Engineer: The target is a leucine-rich repeat domain-containing protein from Bacteroides salyersiae: MSGYGPFEGCNNLKKVVIGNGLTDLTGSIFQGKTNLTEVILGENITTIGSSCFMGCTGLEKITLPKKLRNINGAAFLGCSNLRTIEMPDSLRTLKDQVFEGCGNLQSIILADSLTGEIGNRAFYNCKSLTTITIPDKAESIGQYVFSGCSALEEIIIGNGVKSISGYGPFEGCNNLKKVVIGNGLTDLTGSIFQGKTNL

The starting nanobody, numbered sequentially along its chain, is: QVQLVESGGGLVQAGGSLRLSCGASGTFFIFGLMGWYRQASGKQRELVASIGVLGGPEYADSVKGRFTISRDNAKNTVYLQMNSLKPEDTAVYYCKAGDVGDPDTYDYWGQGTQVTVSS

Co-folded model of the target and the binder:
Amino acid sequence: MSGYGPFEGCNNLKKVVIGNGLTDLTGSIFQGKTNLTEVILGENITTIGSSCFMGCTGLEKITLPKKLRNINGAAFLGCSNLRTIEMPDSLRTLKDQVFEGCGNLQSIILADSLTGEIGNRAFYNCKSLTTITIPDKAESIGQYVFSGCSALEEIIIGNGVKSISGYGPFEGCNNLKKVVIGNGLTDLTGSIFQGKTNL
Amino acid sequence: QVQLVESGGGLVQAGGSLRLSCGASGTFFIFGLMGWYRQASGKQRELVASIGVLGGPEYADSVKGRFTISRDNAKNTVYLQMNSLKPEDTAVYYCKAGDVGDPDTYDYWGQGTQVTVSS
């Protein structure tokens, strides 16, 4: 029997208040808590662990701690009612699958501090997302990052982005109308915008 | 440390089929994004197929319609069913997995399994 941490079996959990003693939320700690709607996080949290809120379908909003540096893989995967989320200025990484399946996510402002690769499938099937700006310090866009973003109309790609994966980063973005490509990209892979009739 | 082990490679005639599998031995992880890559002699390693924790298979254009990726999360195992094989599918096939429970971005790679498709 595999365990998923201290809240295994707490299927009616609706509210969690985390005090200031923790710096890390352990991976999967709230995974599958479909009734969880209110989450108050301690001020000293710097890492939201992998899959931490995976499948929290009742979560419509969450306030991220100001010291947060890392959101690990799949942390909000399947948060299908999450509508908006504001990234703290301290955020440095966005790993694989973080917002995969957030079908009601309408907007997100990525922190200017965000560096490195935008993780594979990070916004996979974010069907309500209409616009996004990739900040200037991000260096690359991973595989299938915006695949299935069927409402996406505009993307602004910041000046630090040096590469965009040739593997379907915009597959299914059939409403895409405007792409702004910043100064850092030196090679545009031939198929990534193929067939975008509204572009 | 996590160790990925591929199996199912070998020699097959064009038009034939092979099924690759990749499992983790001794792992305490739940894998996140899993995939298959291949490297033909003298070429760079390329993505063949990937699949997320909740599904969503994606394929490189060169294999769409011929290959099927699937996973069994209870066994921490990913599969690649390869049908209608062509000589250009000849390569070493590598399994790749990401660790959803690890705060680092470690990608785990298998040792590779040779697939050879004869005409």
């Amino acid at each position: 029997m595999s365990g998923y941490g201290p809240f295994e079996g707490c299927n009616n959990l609706k509210k969690v208040v985390i005090g200031n003693g923790l710096t890390d939320l352990t991976g999967s700690i709230f995974q599958g808590k479909t009734n969880l709607t209110e989450v108050i996080l301690g001020e000293n949290i710097t890492t939201i662990g992998s899959s931490c809120f995976m499948g929290c379908t009742g979560l419509e909003k969450i306030t991220l701690p100001k010291k947060l540096r890392n959101i690990n893989g799949a942390a909000f995967l399947g948060c299908s009612n999450l509508r908006t989320i504001e990234m703290p200025d301290s955020l440095r990484t966005l790993k694989d699958q973080v917002f995969e399946g957030c079908g009601n996510l309408q907007s997100i402002i990525l922190a200017d501090s965000l560096t490195g690769e935008i993780g594979n499938r990070a916004f996979y099937n974010c069907k309500s997302l209409t616009t996004i700006t990739i900040p200037d310090k991000a260096e690359s866009i991973g595989q299938y990052v915006f695949s299935g973003c069927s409402a996406l109309e505009e993307i602004i790609i910041g000046n630090g982005v040096k590469s965009i994966s040739g593997y379907g980063p915009f597959e299914g973005c059939n409403n895409l109308k405007k792409v702004v490509i910043g100064n850092g990209l030196t090679d545009l892979t031939g198929s990534i915008f193929q067939g975008k009739t509204n572009l | 440390q996590v160790q990925l082990v591929e199996s199912g490679g070998g020699l097959v005639q064009a038009g034939g089929s092979l099924r690759l599998s990749c499992g983790a031995s001794g792992t305490f992880f739940i894998f996140g994004l899993m995939g298959w890559y291949r490297q033909a002699s003298g070429k760079q390693r390329e993505l063949v197929a990937s699949i997320g924790v909740l599904g969503g298979p994606e394929y490189a254009d060169s294999v769409k319609g011929r290959f099927t990726i699937s996973r069994d999360n209870a066994k921490n195992t990913v599969y690649l069913q390869m049908n209608s094989l062509k000589p250009e599918d000849t390569a070493v096939y590598y399994c790749k997995a990401g660790d959803v429970g690890d705060p680092d971005t470690y990608d785990y790679w298998g040792q590779g399994t040779q697939v050879t498709v004869s005409s």

Analyst: All structures and outcomes here are computed predictions, not measurements.

Engineer: What is the net effect of E58D on binding?

Analyst: A predicted net loss. The binder's E58, in CDR2, hydrogen-bonds to target Y124 and packs against target Y124 and Y144, though it lies near the like-charged target E171. With aspartate, no reliable pose emerges. The charge is the same but the chain is one carbon shorter, so reach probably matters here.

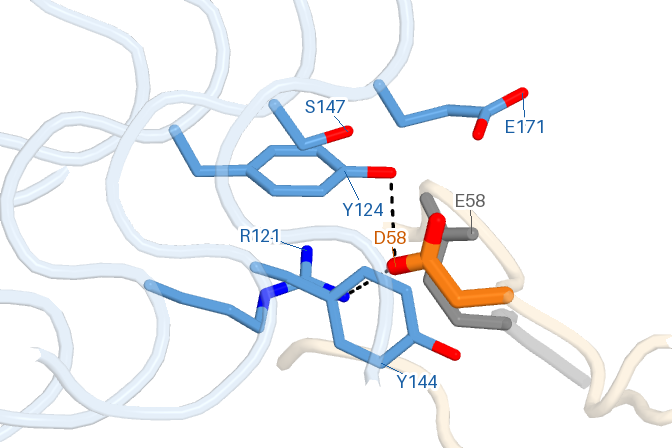
E58D near target Y124, Y144 and E171, with the old side chain gray, the new one orange and target residues blue. Each close-up shows one of several predicted models, with close polar atoms joined by dashes; some don't hold up in repeat predictions, and the text doesn't count them.

Engineer: Is G52A likely to hurt the interaction?

Analyst: Yes, badly, according to the prediction. G52 in CDR2 only grazes target Q97 and R121, yet adding one methyl group leaves the complex without a dependable pose. The site may have no spare room, or may need a backbone shape that glycine adopts most easily.

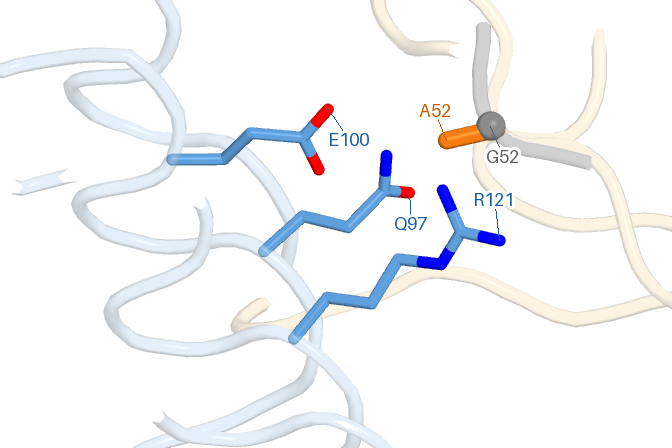
G52A overlaid on the parent pose, beside target Q97, E100 and R121.

Engineer: How would you classify L33G/S50Y/G56V: enhancing, neutral or detrimental?

Analyst: Strongly detrimental in the model. The binder's L33, in CDR1, packs against target Q97, N120 and R121, while its S50 and G56, in CDR2, both hydrogen-bond to that arginine. The mutant has no convincing placement. Removing one side chain and enlarging two others around R121 could be disruptive, but their effects can't be separated.

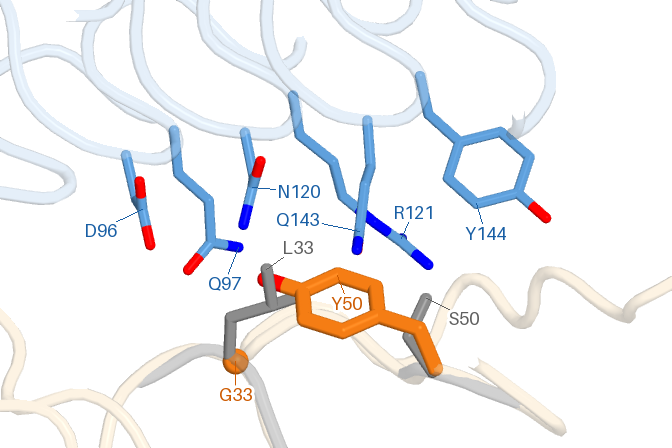
L33G and S50Y overlaid on the parent pose, near target Q97, N120 and R121.

Engineer: Does G32L/I51E/P103Q bind more strongly or more weakly?

Analyst: Much more weakly, by prediction, with no settled pose. All three original residues make only glancing contacts: G32 in CDR1 with target Q97, I51 in CDR2 with target R121, and P103 in CDR3 with target N72 and K95. Those contacts don't explain the loss. Position 51 usually faces a nanobody's core, where a charge could be costly.

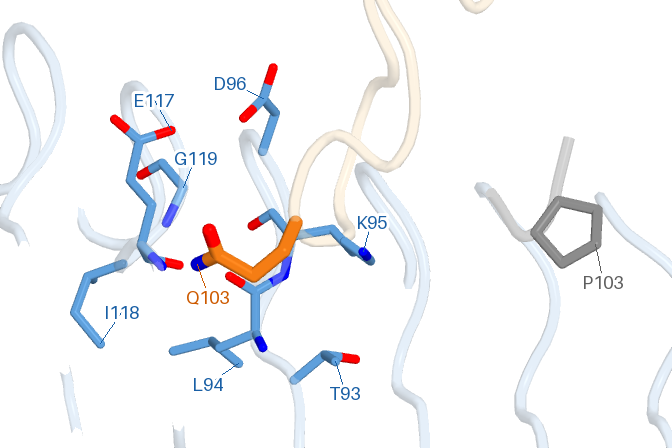
P103Q overlaid on the parent pose, near target K95 and D96.

Engineer: Should I prioritize L54D/G56S when choosing binders to make?

Analyst: No, predicted binding falls sharply and the pose becomes uncertain. In CDR2, L54 packs against target L77, and the G56 backbone hydrogen-bonds to target R121. Aspartate is a poor partner for a leucine, and serine may strain a glycine turn. Either could be responsible.

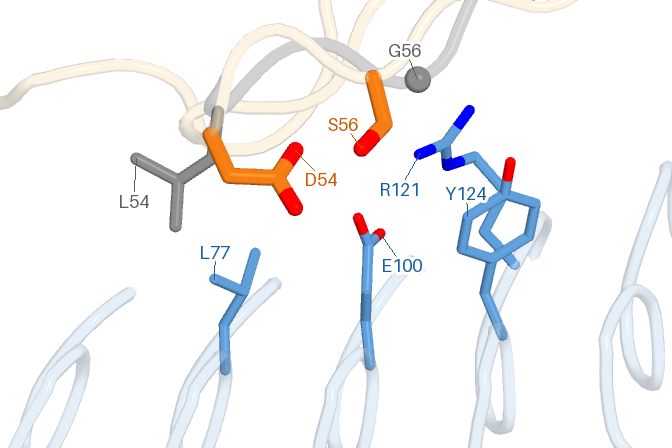
G56S and L54D beside target L77, R121 and Y124.

Engineer: What does I30M/G32A/G52L do to binding overall?

Analyst: It brings a large predicted loss, with no trustworthy pose. In the parent sequence, I30 in CDR1 brushes target Y4, G32 brushes target Q97, and G52 lightly touches target Q97 and R121. Since even alanine at 52 is damaging, leucine there might be enough, which leaves the two CDR1 substitutions unjudged.

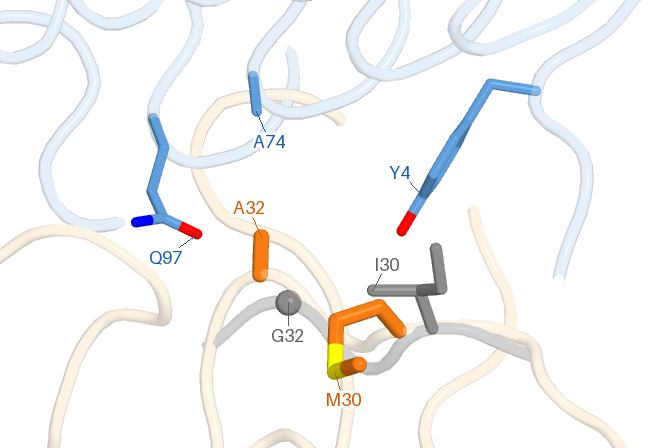
I30M and G32A overlaid on the parent pose, near target Y4, A74 and Q97.

Engineer: Would P103Y harm the interaction?

Analyst: No, it is predicted to help, and this mutant becomes the parent sequence. The proline only skims target N72 and K95, and the tyrosine makes no consistent contact itself. However, the binder's D99 now packs against target G73. The benefit may be indirect, with the loss of a rigid proline letting CDR3 settle differently.

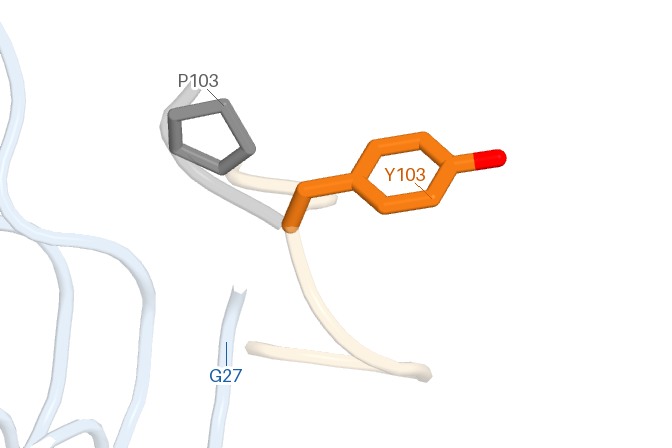
P103Y near target G27, with the old binder overlaid on the new pose.

Engineer: Is L33T enhancing, neutral or detrimental for affinity?

Analyst: Detrimental, as modelled. The leucine packs against target D96, Q97, N120 and R121. Threonine hydrogen-bonds to D96 but loses N120. The binder's F31 and V53 gain backbone hydrogen bonds to target Q97, and F31 meets target S50, but V53 leaves target M54 and D99 leaves target G73. The new contacts apparently don't repay the lost packing.

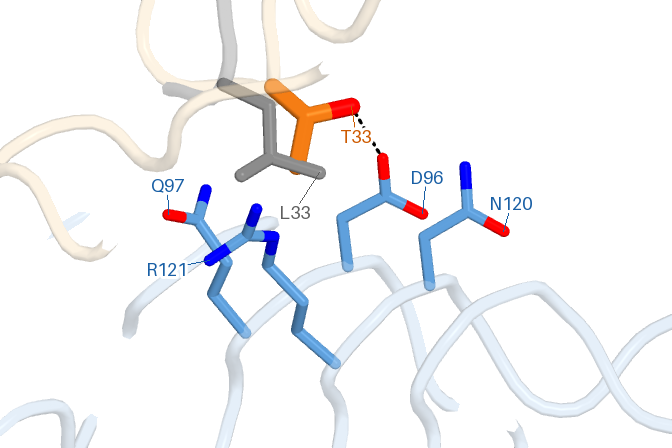
L33T among target D96, Q97, N120 and R121.

Engineer: Stronger or weaker for P57T/G98K?

Analyst: Far weaker in the prediction, with no well-defined complex. P57 in CDR2 has only a marginal contact with target R121, and G98 in CDR3 has no lasting contact. The interface offers little explanation, and this pair can't show which substitution matters.

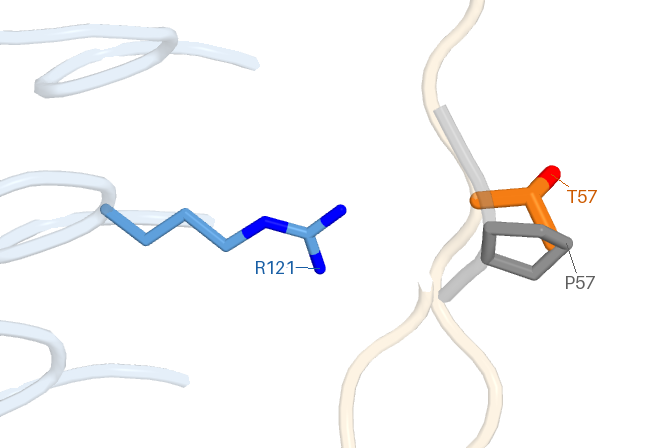
P57T beside target R121.

Engineer: Does P57W deserve priority?

Analyst: No, expected binding drops steeply, again without a reliable pose. This time the substitution at 57 acts alone. Since the proline hardly contacts target R121, its value may lie in shaping the backbone between the binder's G56 and E58, both of which form hydrogen bonds with the target. Tryptophan's bulk could also interfere.

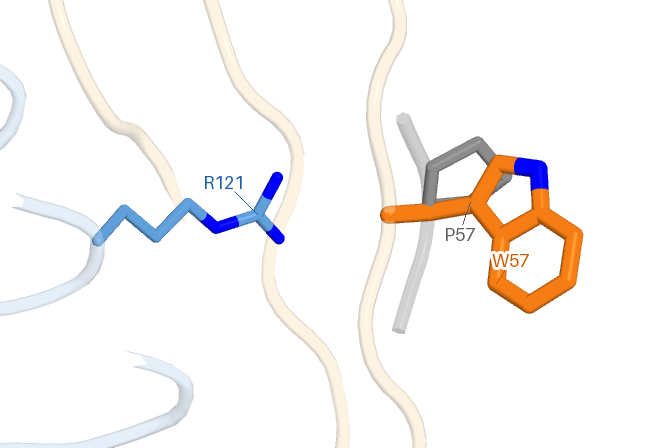
P57W overlaid on the parent pose, beside target R121.

Engineer: What is the net result of S50D/P57Y/Y59F?

Analyst: A large computed loss, and the binder finds no clear position. Its S50 hydrogen-bonds to target R121, and the backbone of Y59, also in CDR2, bonds to target Y144. Aspartate could in principle pair with the arginine, and phenylalanine keeps the same backbone. Replacing P57 is a plausible cause, though it isn't isolated here.

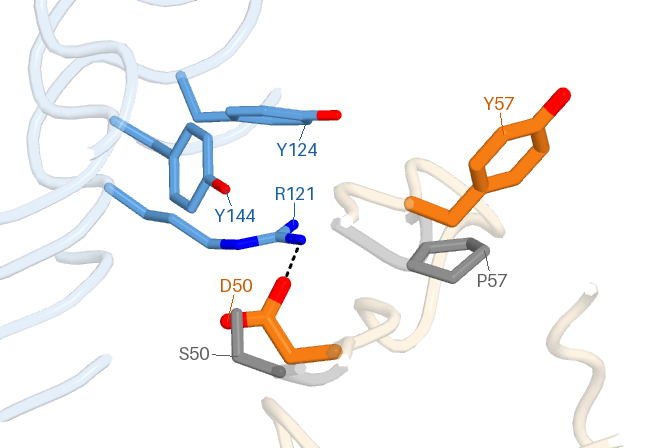
S50D and P57Y near target R121, Y124 and Y144.

Engineer: Is F29R/V100Y likely to hurt binding?

Analyst: No, the model says it should help, so it is the new parent sequence. In CDR1, position 29 trades packing on target M1 for target Y4. In CDR3, V100 has no stable contact, whereas tyrosine packs against target S50, G73 and A74 and hydrogen-bonds to target Q97. A flat ring with a polar tip seems suited to these small residues.

The binder's D99 loses target G73, but its G101 backbone bonds to target S50, and its Y103 engages target D24 and N72. The contacts point toward CDR3, although the two substitutions aren't tested apart.

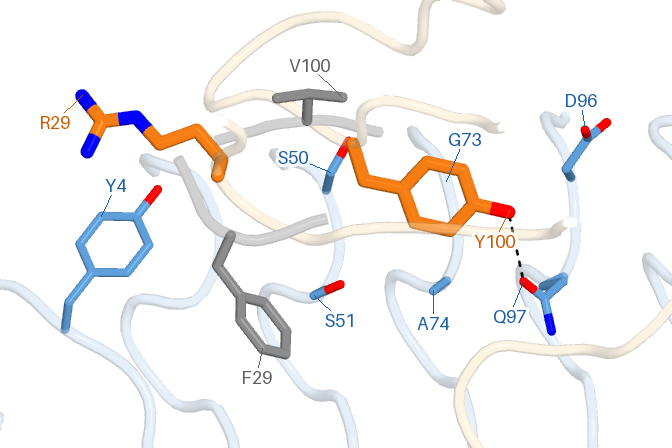
V100Y and F29R near target Y4, S50, G73, A74 and Q97.

Engineer: Where does L33K/P57L fall: enhancing, neutral or detrimental?

Analyst: It is predicted to be severely detrimental, with no credible pose. L33 packs against target Q97, N120 and R121, so lysine would bring a positive charge close to that arginine. The mutant also removes P57, as several earlier losing mutants do, so the blame stays open.

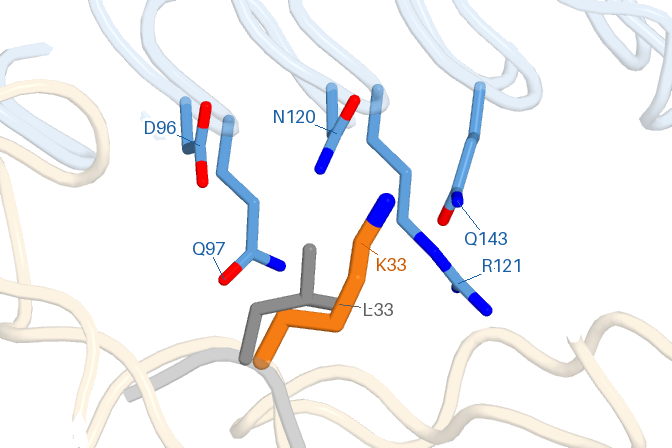
L33K overlaid on the parent pose, near target Q97, N120 and R121.

Engineer: Is Y100M/G101L stronger or weaker?

Analyst: Weaker, as computed. Methionine gives up the tyrosine's packing and its bond to target Q97, instead touching target M54 and making a backbone hydrogen bond with target S51. At 101, the bond to target S50 gives way to packing on target Y4. The binder's Y103 also loses target D24 and N72, and its T105 loses target G73. CDR3 appears to shift into a poorer fit.

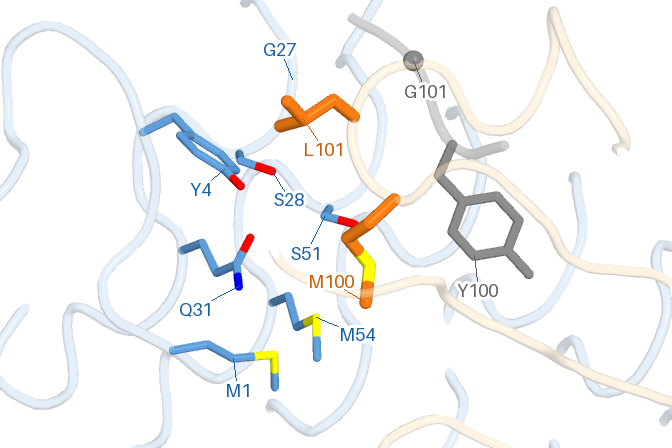
Y100M and G101L near target Y4, S51 and M54.

Engineer: Should G32K/V53I/G98K be a priority?

Analyst: Yes, predicted binding rises, and it becomes the parent sequence. K32 packs against target M54 and makes a backbone hydrogen bond with target Q97, which glycine only grazed. In CDR2, I53 keeps valine's contact with target M54 and also reaches target L77, extending the hydrophobic packing. K98 forms a salt bridge with target D96 where glycine had no regular partner.

Elsewhere, the binder's G55, D61 and D102 gain target R121, S191 and G27, respectively, while its L33 loses target Q97 and N120 and its Y37 loses target Q143. No single substitution can take the credit. G98K also appears in the losing P57T/G98K, which casts suspicion on P57T, though the parent sequence differs.

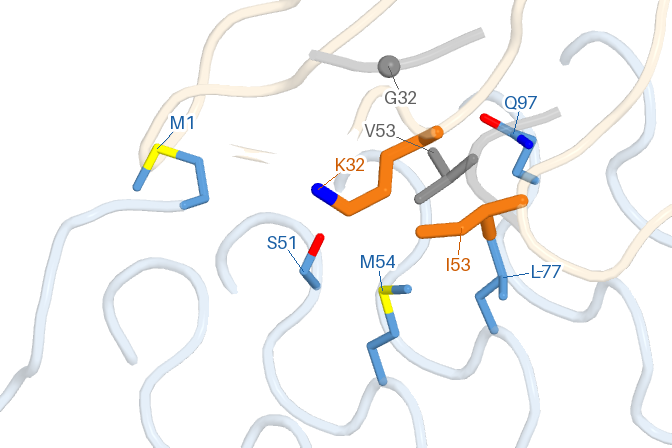
V53I and G32K near target M54, L77 and Q97.

Engineer: What is the net effect of Y100Q?

Analyst: A large predicted loss. Glutamine still touches target G73 and hydrogen-bonds to the backbone of target A74, but loses the packing on target S50 and A74 and the bond to target Q97. The binder's Y103 leaves target G49, and its S50 bonds to target R121 as G55 lets go. Together with the methionine mutant, this suggests that a flexible chain can't replace the tyrosine ring.

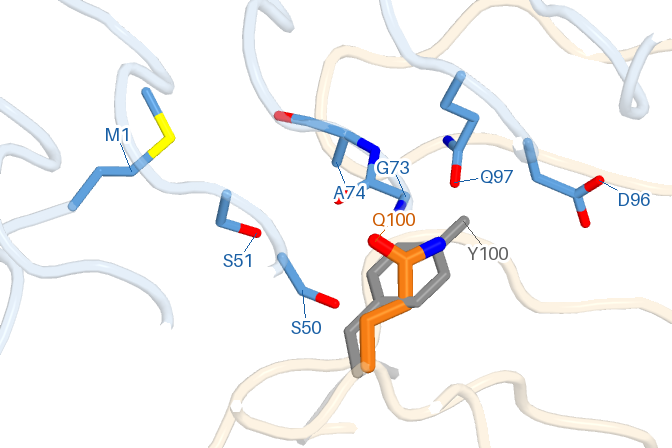
Y100Q near target S50, G73, A74 and Q97.

Engineer: Which design is best overall?

Analyst: The one carrying F29R/G32K/V53I/G98K/V100Y/P103Y, which is predicted to bind far better than the start, with a confidently modelled interface: QVQLVESGGGLVQAGGSLRLSCGASGTFRIFKLMGWYRQASGKQRELVASIGILGGPEYADSVKGRFTISRDNAKNTVYLQMNSLKPEDTAVYYCKAKDYGDYDTYDYWGQGTQVTVSS

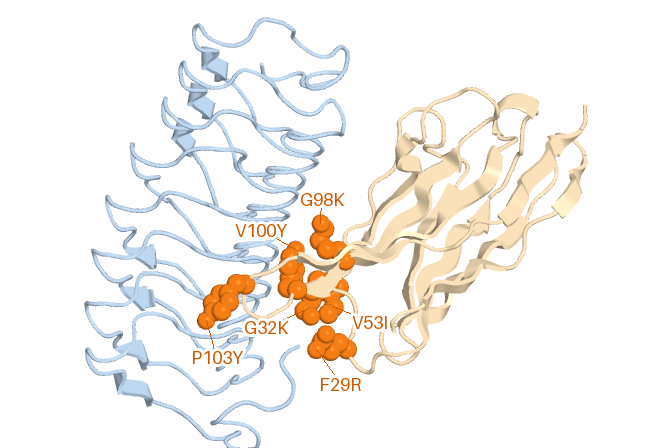
The final complex, with the target pale blue, the binder pale orange and side chains that differ from the start as orange spheres.

Engineer: What does this target want from a binder?

Analyst: In CDR3, the predictions favor tyrosine at 100, lying over target S50, G73 and A74 and bonding to target Q97. Beside it, G101 and D102 make backbone hydrogen bonds with target S50, Y103 reaches target D24, and K98 supplies a positive charge for target D96.

The favored design covers target M54 and L77 with the hydrophobic I53 and L54 and the long chain of K32. Around target R121, it keeps leucine at 33 and glycines at 55 and 56, while a full-length glutamate at 58 meets target Y124, Y144 and S147. The framework contributes too, with L47 against target Y144 and Y167, D61 bonding to target S191 and K64 pairing with target E171.

The predictions argue against adding a side chain at 52, shortening E58, putting threonine at 33 or trading Y100 for a flexible residue. Every mutant that replaces G56 or P57 also fares poorly, though mostly in combinations, so even lightly contacting residues in CDR2 look safest left alone.